The starting design was a 70-residue helical minibinder that lay with its second helix across the strands and loops of the target, a DUF4476 domain-containing protein from Psychroflexus.

Target sequence: MKILLLAVCVFTTSLGFTQEWFDGKCQLNTAISEEQYKSEKIRNLLTIIIAQDNTLIINDEPYKQLSEIKFKELILNFIDNPKQKNRLAESPKKAIIAMRAFGNKDRYKLLENYIREVYLYVWNVTAKKEFNKAFAELNCNKRERIFSKFYPYNLYKITEGKQNKNRFPSNTPGPPPFPSDVKDN

Starting binder: QFFAEYEGFTREEVRFIMYLRARRAFMRLMEDPDGGASSPEEVVEFLDQMDEDELEDLIQAILAAEEEEE

This is the structural model for those sequences.
Amino acid sequence: MKILLLAVCVFTTSLGFTQEWFDGKCQLNTAISEEQYKSEKIRNLLTIIIAQDNTLIINDEPYKQLSEIKFKELILNFIDNPKQKNRLAESPKKAIIAMRAFGNKDRYKLLENYIREVYLYVWNVTAKKEFNKAFAELNCNKRERIFSKFYPYNLYKITEGKQNKNRFPSNTPGPPPFPSDVKDN
Amino acid sequence: QFFAEYEGFTREEVRFIMYLRARRAFMRLMEDPDGGASSPEEVVEFLDQMDEDELEDLIQAILAAEEEEE
Repeated sequence: MKILLLAVCVFTTSLGFTQEWFDGKCQLNTAISEEQYKSEKIRNLLTIIIAQDNTLIINDEPYKQLSEIKFKELILNFIDNPKQKNRLAESPKKAIIAMRAFGNKDRYKLLENYIREVYLYVWNVTAKKEFNKAFAELNCNKRERIFSKFYPYNLYKITEGKQNKNRFPSNTPGPPPFPSDVKDN
Repeated sequence: QFFAEYEGFTREEVRFIMYLRARRAFMRLMEDPDGGASSPEEVVEFLDQMDEDELEDLIQAILAAEEEEE
């Protein structure tokens, strides 16, 4: 009885919260592996850290106060890179957003929702351009085409506990080879 | 501390921010055609094994190199 009630509550709340933007007709696939995150080119990676005091650190830049609009503009500029800047993603397909919070989980969910709103915007623009329909009017095959061909939803949640603590010293302890610009460890 | 812009963060937060900064700088160097032969996975594994003092030394070296590029 009590376990069944908990399972029902978890199912209903999860479905309602996670499906607000996707209407539940189609499953969004966002599987970014840890290997992809760790090996991706730096220009294709936007890292967001939410400190305990709610300061955002976005690719080494701290933001004490960042409005919803400016946050969304930063995300959109990164994934679309309309001016083809070297420090922004090569393409929307290669763009990965990686996020970690040291504090309030509600802040993480809020920013996650802002990121989802940016993607819904670009998906809707793409749906109108490719199919002359709003994204919500598309069937799952056409929505999947937008995900796979134009704007995959590449959001990675950074987890603290996955750091490798095993130490396997090599016969030649030392850093990997550096380019000529960096010498010391 | 030499990271004044991170003043007021916890020690755990500073260490993680420093780790990510070192990783980005290292990956940027590997993208240079003149860079080393190390793979991104080897870089990440190497950095994951560093203690706090080693990370601080590495980041200070990277910052010094970035100032020289001006």

The binder's Phe9, Phe16, Ile17 and Leu20 covered a largely nonpolar patch that included the target's Thr47, Ile49, Ala51 and Ile57. Further along the helix, Arg23 reached the target's Tyr37 and Lys38, and Arg24 formed a salt bridge with its Asp60. Every structure and binding effect described here was computed, and however believable they seem, none was measured. Each trial was made on the best design so far, called the template, and compared with it.

Trial 1 combined Phe16 to Ile with Phe26 to Ile. Phe16 had packed against the target's Ile49, Arg100, Phe102 and Ile158, while Phe26 had no regular partner. Predicted binding was weaker, and the variant could not be placed reliably. A short, branched side chain probably filled less of the space around position 16 than the ring had, though the second edit may have contributed.

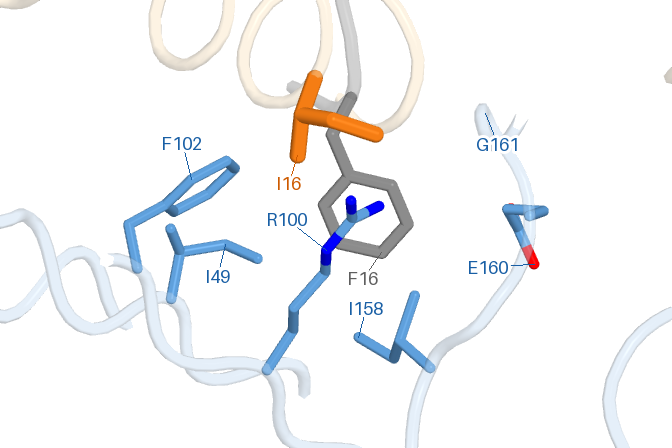
Phe16 to Ile beside the target's Ile49, Arg100, Phe102 and Ile158, with the old side chain gray, the new one orange and target residues blue. Throughout, dashed lines are the polar contacts of just the one model drawn; the discussion ignores those that don't recur across predictions.

In trial 2 the edits were Leu20 to Tyr and Arg23 to Ala. The leucine had rested on the target's Thr47 and Ile49, and the arginine had lain against its Tyr37 and Lys38, hydrogen bonding to the Tyr37 backbone. Predicted affinity decreased sharply, with no dependable binding pose. Tyrosine may have been too bulky to sit against the strands, and alanine cannot make that side-chain hydrogen bond. Either could have been responsible.

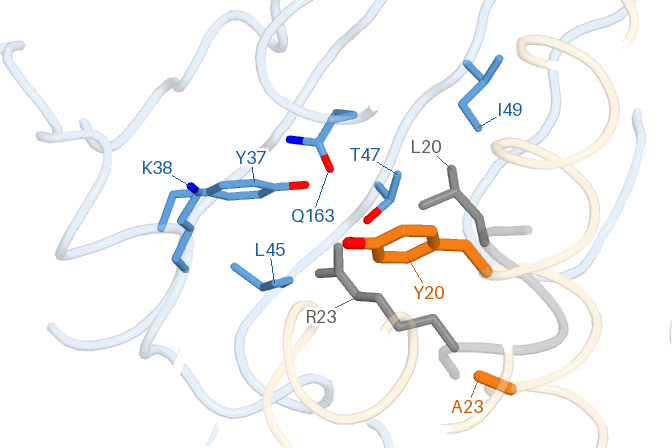
Leu20 to Tyr and Arg23 to Ala, with the target's Tyr37, Lys38, Thr47 and Ile49.

Trial 3 paired Glu13 to Arg with Arg24 to Lys. Glu13 had touched the target's Ala51 and Phe102 and hydrogen bonded to its Gln52 backbone. Arg24 had touched the target's Ile42 and Asn59 besides pairing with Asp60. Predicted binding was much weaker, and the position of the binder became uncertain. Arginine cannot accept a hydrogen bond as glutamate does, and lysine keeps the charge of arginine but lacks its flat, branched head, so both edits were plausible causes.

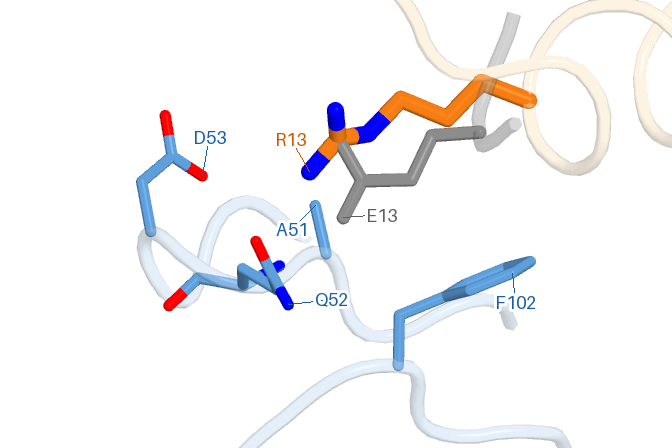
Glu13 to Arg, overlaid on the earlier pose, near the target's Ala51, Gln52 and Phe102.

Arg21 to His and Arg23 to Glu made up trial 4. Arg21 had leaned on the target's Asp60, and Arg23 on its Tyr37 and Lys38. Predicted affinity decreased, and no trustworthy pose emerged. The pair took positive charge away from the target's Asp60 and swapped a hydrogen bond donor for an acid, either of which could have loosened the helix.

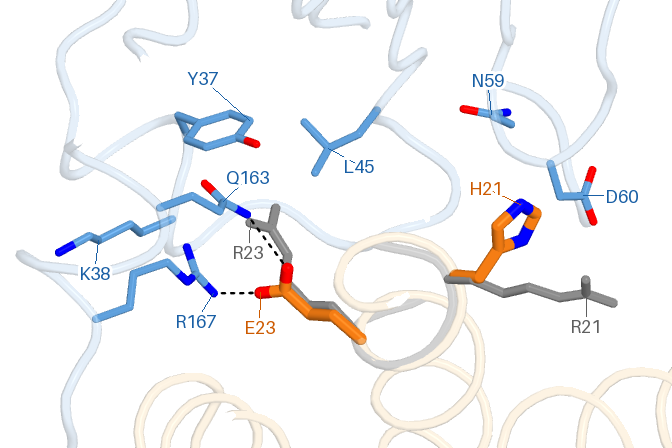
Arg21 to His and Arg23 to Glu, with the target's Tyr37, Lys38 and Asp60.

Trial 5 tested Phe9 to Tyr alone, at a loop position that packed on the target's Ala51, Thr55 and Ile57. The variant had weaker predicted binding and no well-defined placement. Since the only difference was a hydroxyl, the site probably lacked either room or a hydrogen bonding partner for a polar tip on the ring.

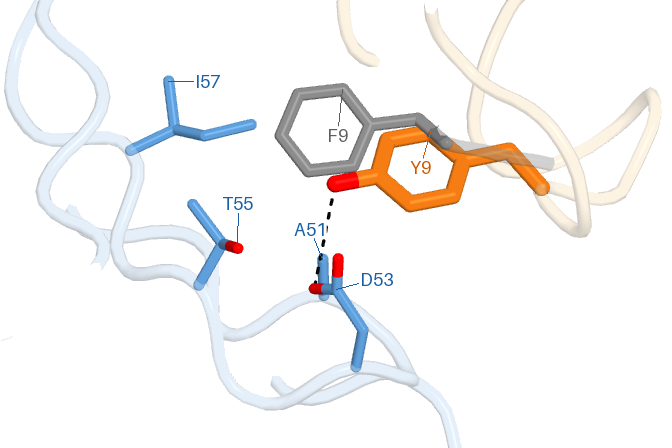
Phe9 to Tyr next to the target's Ala51, Thr55 and Ile57.

Trial 6 made Val43 to Gln and Asp57 to Gln, in the binder's third and fourth helices. Neither original residue contacted the target consistently. Predicted affinity was essentially unchanged, so the starting design remained the template. The glutamines found no partners either, which likely explains the indifference. The pose moved, with the binder's Glu41 meeting the target's Ser39 and Arg23 no longer packing on the target's Lys38.

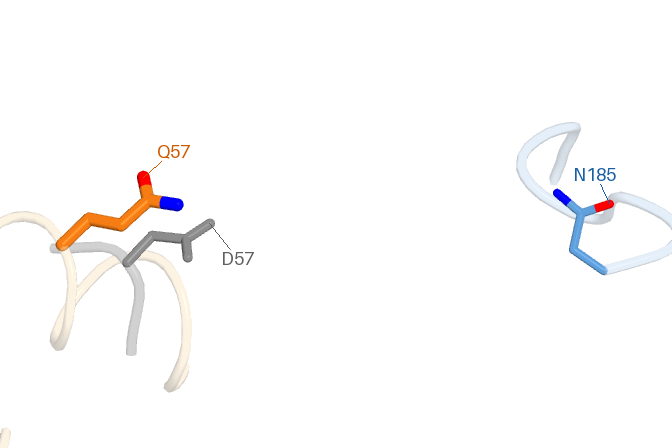
Asp57 to Gln, shown with the target's Asn185.

Trial 7 introduced Ser39 to Pro in a binder loop and Ala65 to Arg in the fourth helix, both at positions without lasting target contacts. Predicted binding was stronger, and this variant became the template. Pro39 packed on the target's own Ser39, and Arg65 formed a salt bridge with the target's Asp181.

The pose also shifted. The backbones of the binder's Pro33 and Gly35 hydrogen bonded to the target's Arg87 and Ile42 respectively, and Asp34 settled against the target's Asn86. In exchange, the binder's Glu31 lost its bond to Ile42, and Pro40 left the target's Ser39. Proline restricts the backbone and may have held the loop in a useful shape, but this trial could not separate the two edits.

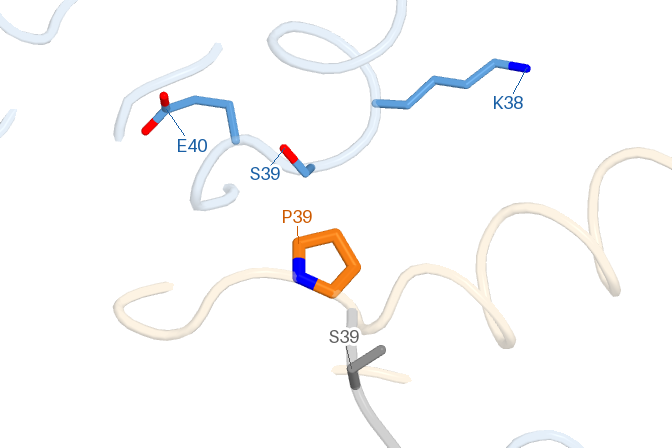
Ser39 to Pro by the target's Lys38, Ser39 and Glu40, with the old binder overlaid on the new pose.

Trial 8 brought in Gln49 to Trp and Asp51 to Tyr. Gln49 had no steady partner, and Asp51 only grazed the target's Arg167. Predicted affinity decreased. Trp49 did pack on the target's Phe168, and Arg23 gained a bond to the target's Lys38 backbone, while Tyr51 made no consistent contact. However, the binder moved, losing the Pro33 and Gly35 hydrogen bonds and a contact between its Phe26 and the target's Phe178. The gains apparently did not cover those losses.

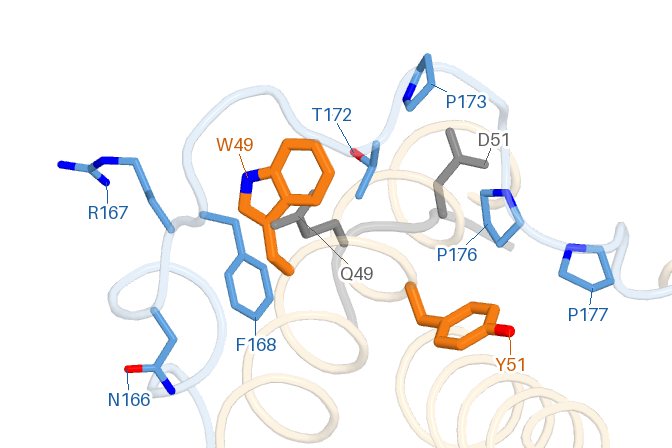
Gln49 to Trp and Asp51 to Tyr near the target's Arg167 and Phe168.

Trial 9 was Tyr6 to Phe, in the first helix, where the template's tyrosine just brushed the target's Asp60. Predicted binding came out weaker. Phe6 had no regular contact, and the distant bond from Pro33 to the target's Arg87 disappeared. The hydroxyl may have helped position this end of the binder, although so light a contact explains little.

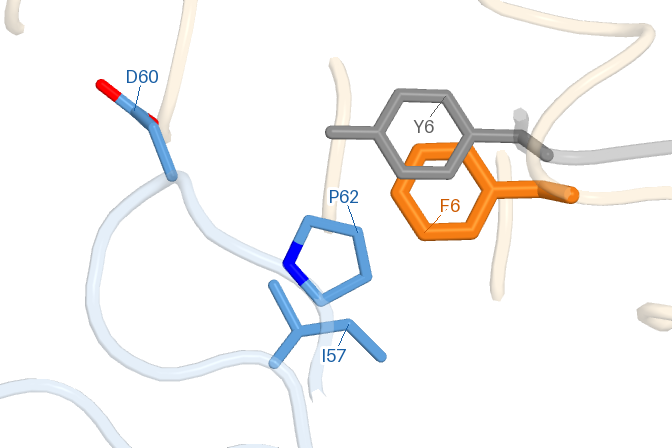
Tyr6 to Phe, with the target's Ile57, Asp60 and Pro62.

Trial 10 changed Tyr19 to Pro and Leu29 to Arg, both in the second helix. Tyr19 had marginal contact with the target's Glu160, and Leu29 had nothing steady. There was a large decrease in predicted affinity, and the complex had no reliable arrangement. Proline lacks the backbone NH that a helix needs, so distortion of the main binding helix was the likeliest cause, though Arg29 was not tested separately.

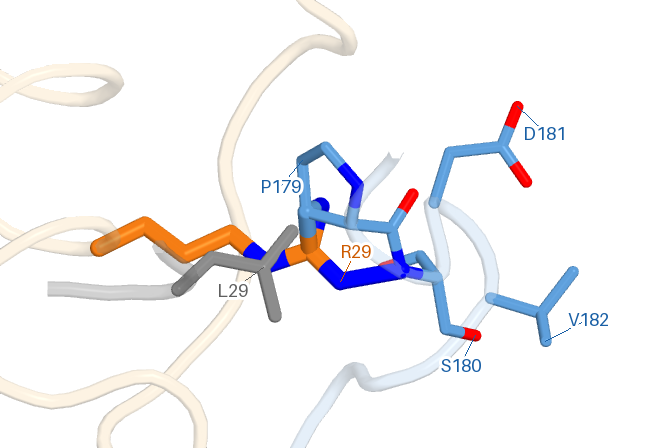
Leu29 to Arg near the target's Pro179, Ser180, Asp181 and Val182.

Trial 11 made the single edit Pro40 to Tyr, at a loop residue that no longer held any regular target contact. Predicted binding was weaker, and the binder could not be placed with confidence. Contacts did not account for this, but the proline may have helped shape the turn into the third helix.

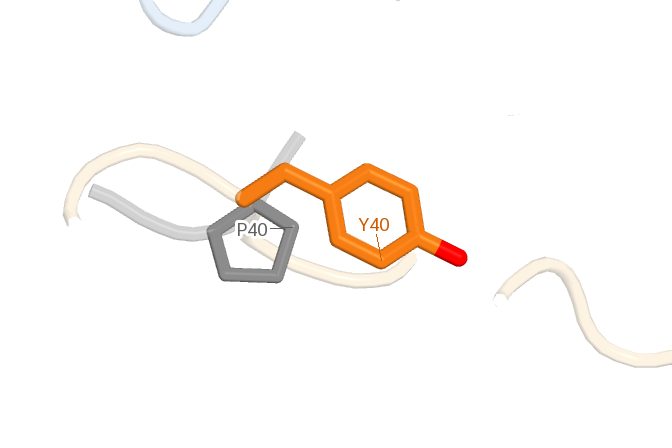
Pro40 to Tyr, overlaid on the earlier pose, with no target residue close enough to draw.

Trial 12 was Glu13 to Ala, at the residue that packed on the target's Ala51 and Phe102 and bonded to its Gln52 backbone. Predicted affinity decreased greatly, leaving no convincing pose. With no accompanying edit, this showed that the prediction depended heavily on Glu13. Both alanine here and arginine in trial 3 lacked a hydrogen bond acceptor, suggesting that the carboxylate helped anchor the helix.

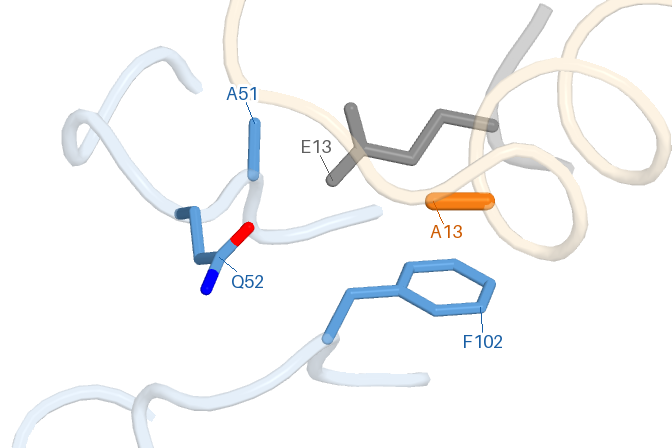
Glu13 to Ala beside the target's Ala51, Gln52 and Phe102.

In trial 13, Val44 to Ser altered a third-helix residue that packed on the target's Lys38. The result was weaker predicted binding. Serine only skimmed the lysine, and the pose shifted. Tyr19 and Arg23 gained hydrogen bonds to the target's Glu160 and Lys38 respectively, but the Pro33, Gly35 and Phe26 contacts were lost, as in trial 8. Valine probably made a better nonpolar rest for the lysine's hydrocarbon stem.

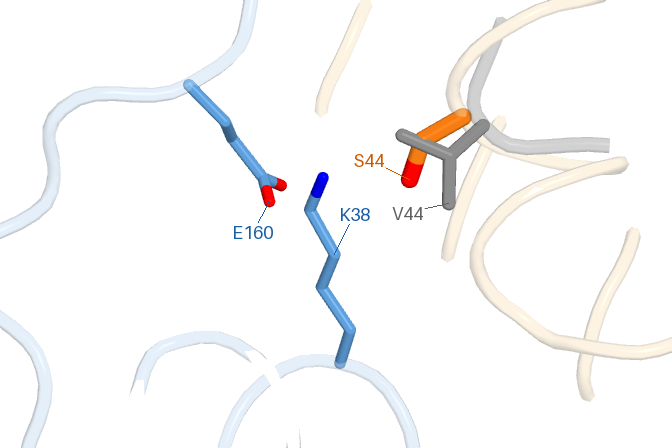
Val44 to Ser with the target's Lys38 and Glu160, the old binder overlaid on the new pose.

Trial 14 joined Arg23 to Thr with Asp48 to Tyr. In the template, Arg23 lightly touched the target's Tyr37, Lys38, Ile42 and Leu45, while Asp48 sat near the similarly charged Glu160 of the target. Predicted affinity decreased, and the pose was unresolved. Any relief of repulsion was evidently not enough. Threonine, like the alanine and glutamate tried earlier, lacked arginine's reach and positive charge, but each had come with another edit.

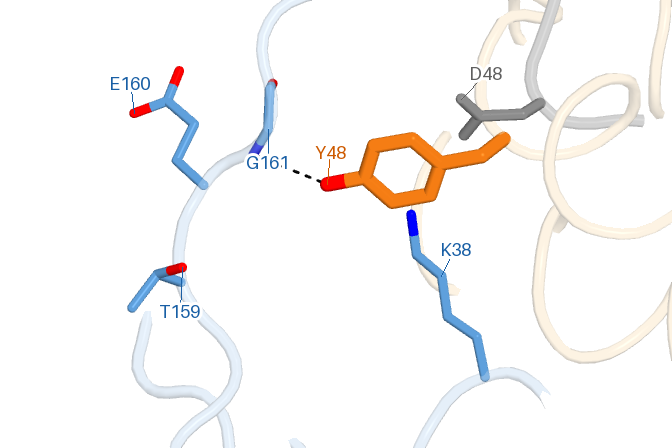
Asp48 to Tyr near the target's Lys38, Thr159 and Glu160.

Trial 15 was Arg65 to Lys, at the residue salt bridged to the target's Asp181. Predicted binding stayed about the same, and the template kept its arginine. Lys65 made no persistent contact, so the salt bridge seemed dispensable. That pointed indirectly to Pro39 as the more useful edit of trial 7, although a general benefit from positive charge at position 65 remained possible.

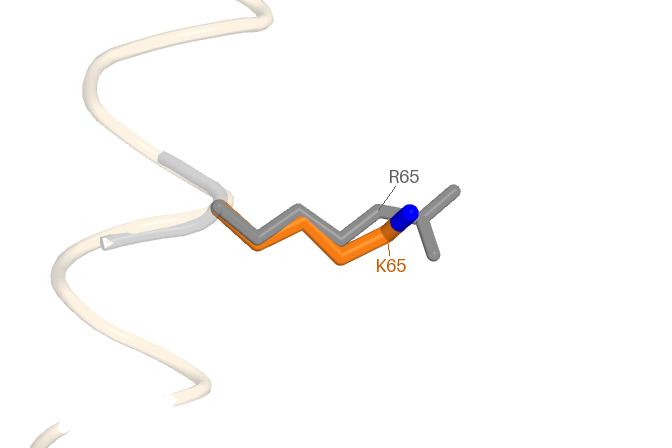
Arg65 to Lys, with the old binder overlaid on the new pose and no target residue close enough to draw.

Trial 16 combined Glu31 to Thr with Glu41 to Arg. Glu31 had no stable contact by then, and Glu41 lay close to the target's Glu35. Predicted affinity increased, and both edits entered the template. Neither new residue contacted the target steadily, but the pose adjusted so that Arg23 hydrogen bonded to the target's Lys38 backbone and Arg24 to its Thr47. Removing the repulsion between glutamates was a reasonable explanation, though the edits were not tested apart.

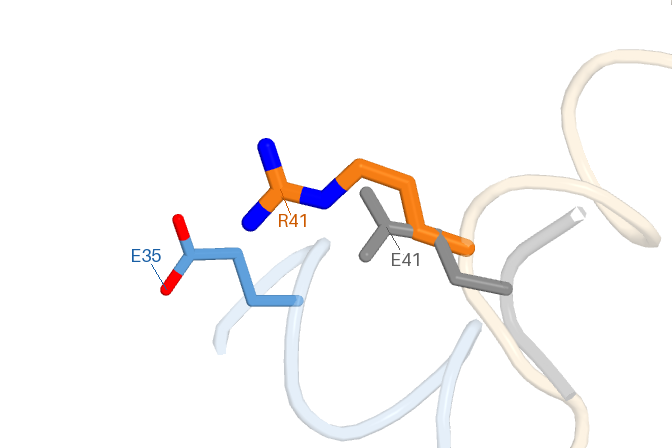
Glu41 to Arg, shown with the target's Glu35.

Trial 17 made Leu20 to Val, where the leucine packed on the target's Thr47 and Ile49. Predicted binding was stronger, and the valine was carried forward. It packed on the target's Thr47 and Asn59, and as the binder resettled, Arg23 packed on the target's Ile42 while Arg24 gave up its bond to Thr47. A smaller side chain may have let the helix seat better, which would also fit the result with the larger tyrosine in trial 2.

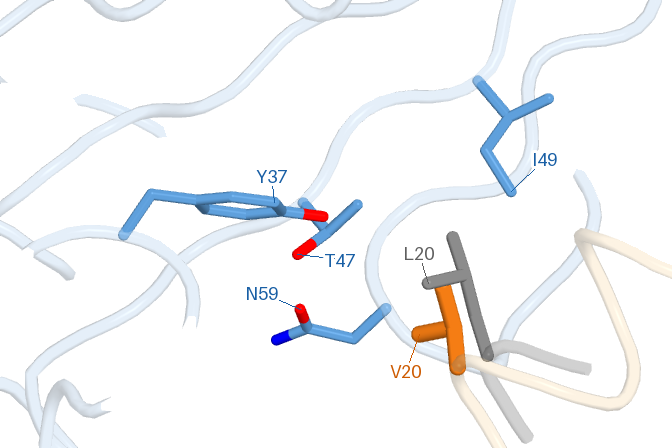
Leu20 to Val among the target's Tyr37, Thr47, Ile49 and Asn59.

Trial 18 was Ile62 to Leu, at a fourth-helix position with no sustained target contact. Predicted affinity increased, and the edit was kept. Leu62 made only glancing contact with the target's Phe178, too little to explain the gain clearly. Leucine suits helices better than isoleucine and may have steadied this part of the binder.

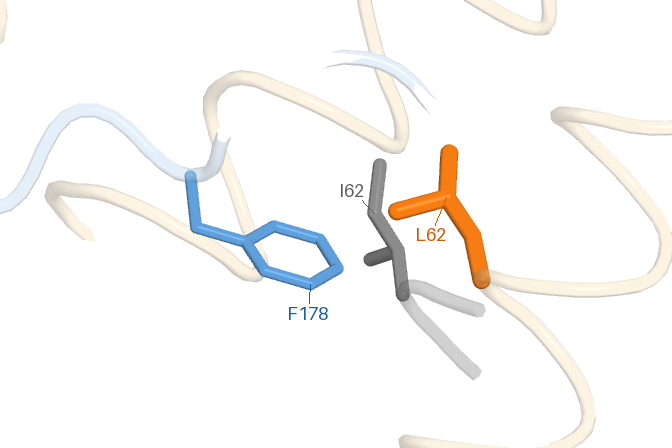
Ile62 to Leu next to the target's Phe178.

That variant was the best design overall, carrying Leu20 to Val, Glu31 to Thr, Ser39 to Pro, Glu41 to Arg, Ile62 to Leu and Ala65 to Arg. Its predicted binding was far stronger than that of the starting design, and its interface was modelled with confidence.

Final binder: QFFAEYEGFTREEVRFIMYVRARRAFMRLMTDPDGGASPPREVVEFLDQMDEDELEDLIQALLAREEEEE

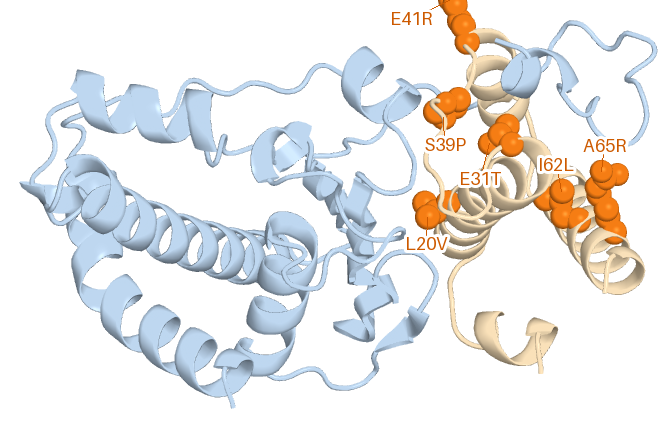
The whole final complex, with the target pale blue, the binder pale orange and side chains that differ from the start as orange spheres.

For this target, the predictions favor a binder with an unbroken helix across the strands and nonpolar side chains of the appropriate size. That means Phe9 on the target's Ala51, Thr55 and Ile57, Ile17 on its Ile57, a compact valine at 20 on its Thr47 and Asn59, and probably Phe16 by its Ile49 and Phe102. Among polar residues, the clearest preference is for Glu13, bonded to the target's Gln52 backbone. Arginines at 21 and 24 suit the target's Asp60, and Arg23 suits its Tyr37 and Lys38 backbone, though that evidence comes from paired edits.

Around this core, the models favor Tyr6, prolines at 39 and 40, and a binder loop from Pro33 to Gly35 that hydrogen bonds to the target's Ile42, Arg43, Asn86 and Arg87. The target's Lys38 is served by a nonpolar Val44 and a salt bridge from Asp48. Its Pro176 and Phe178 are met by the binder's Met30, Phe46 and Leu58, which were never varied, with Leu62 at the edge.

The predictions argue against adding a hydroxyl at position 9 or trimming positions 13 and 44. More tentatively, they also discourage bulk at 20, proline within the binding helix, an acid near the target's Glu35, and large peripheral aromatics that gain a contact while pulling the loop off the target.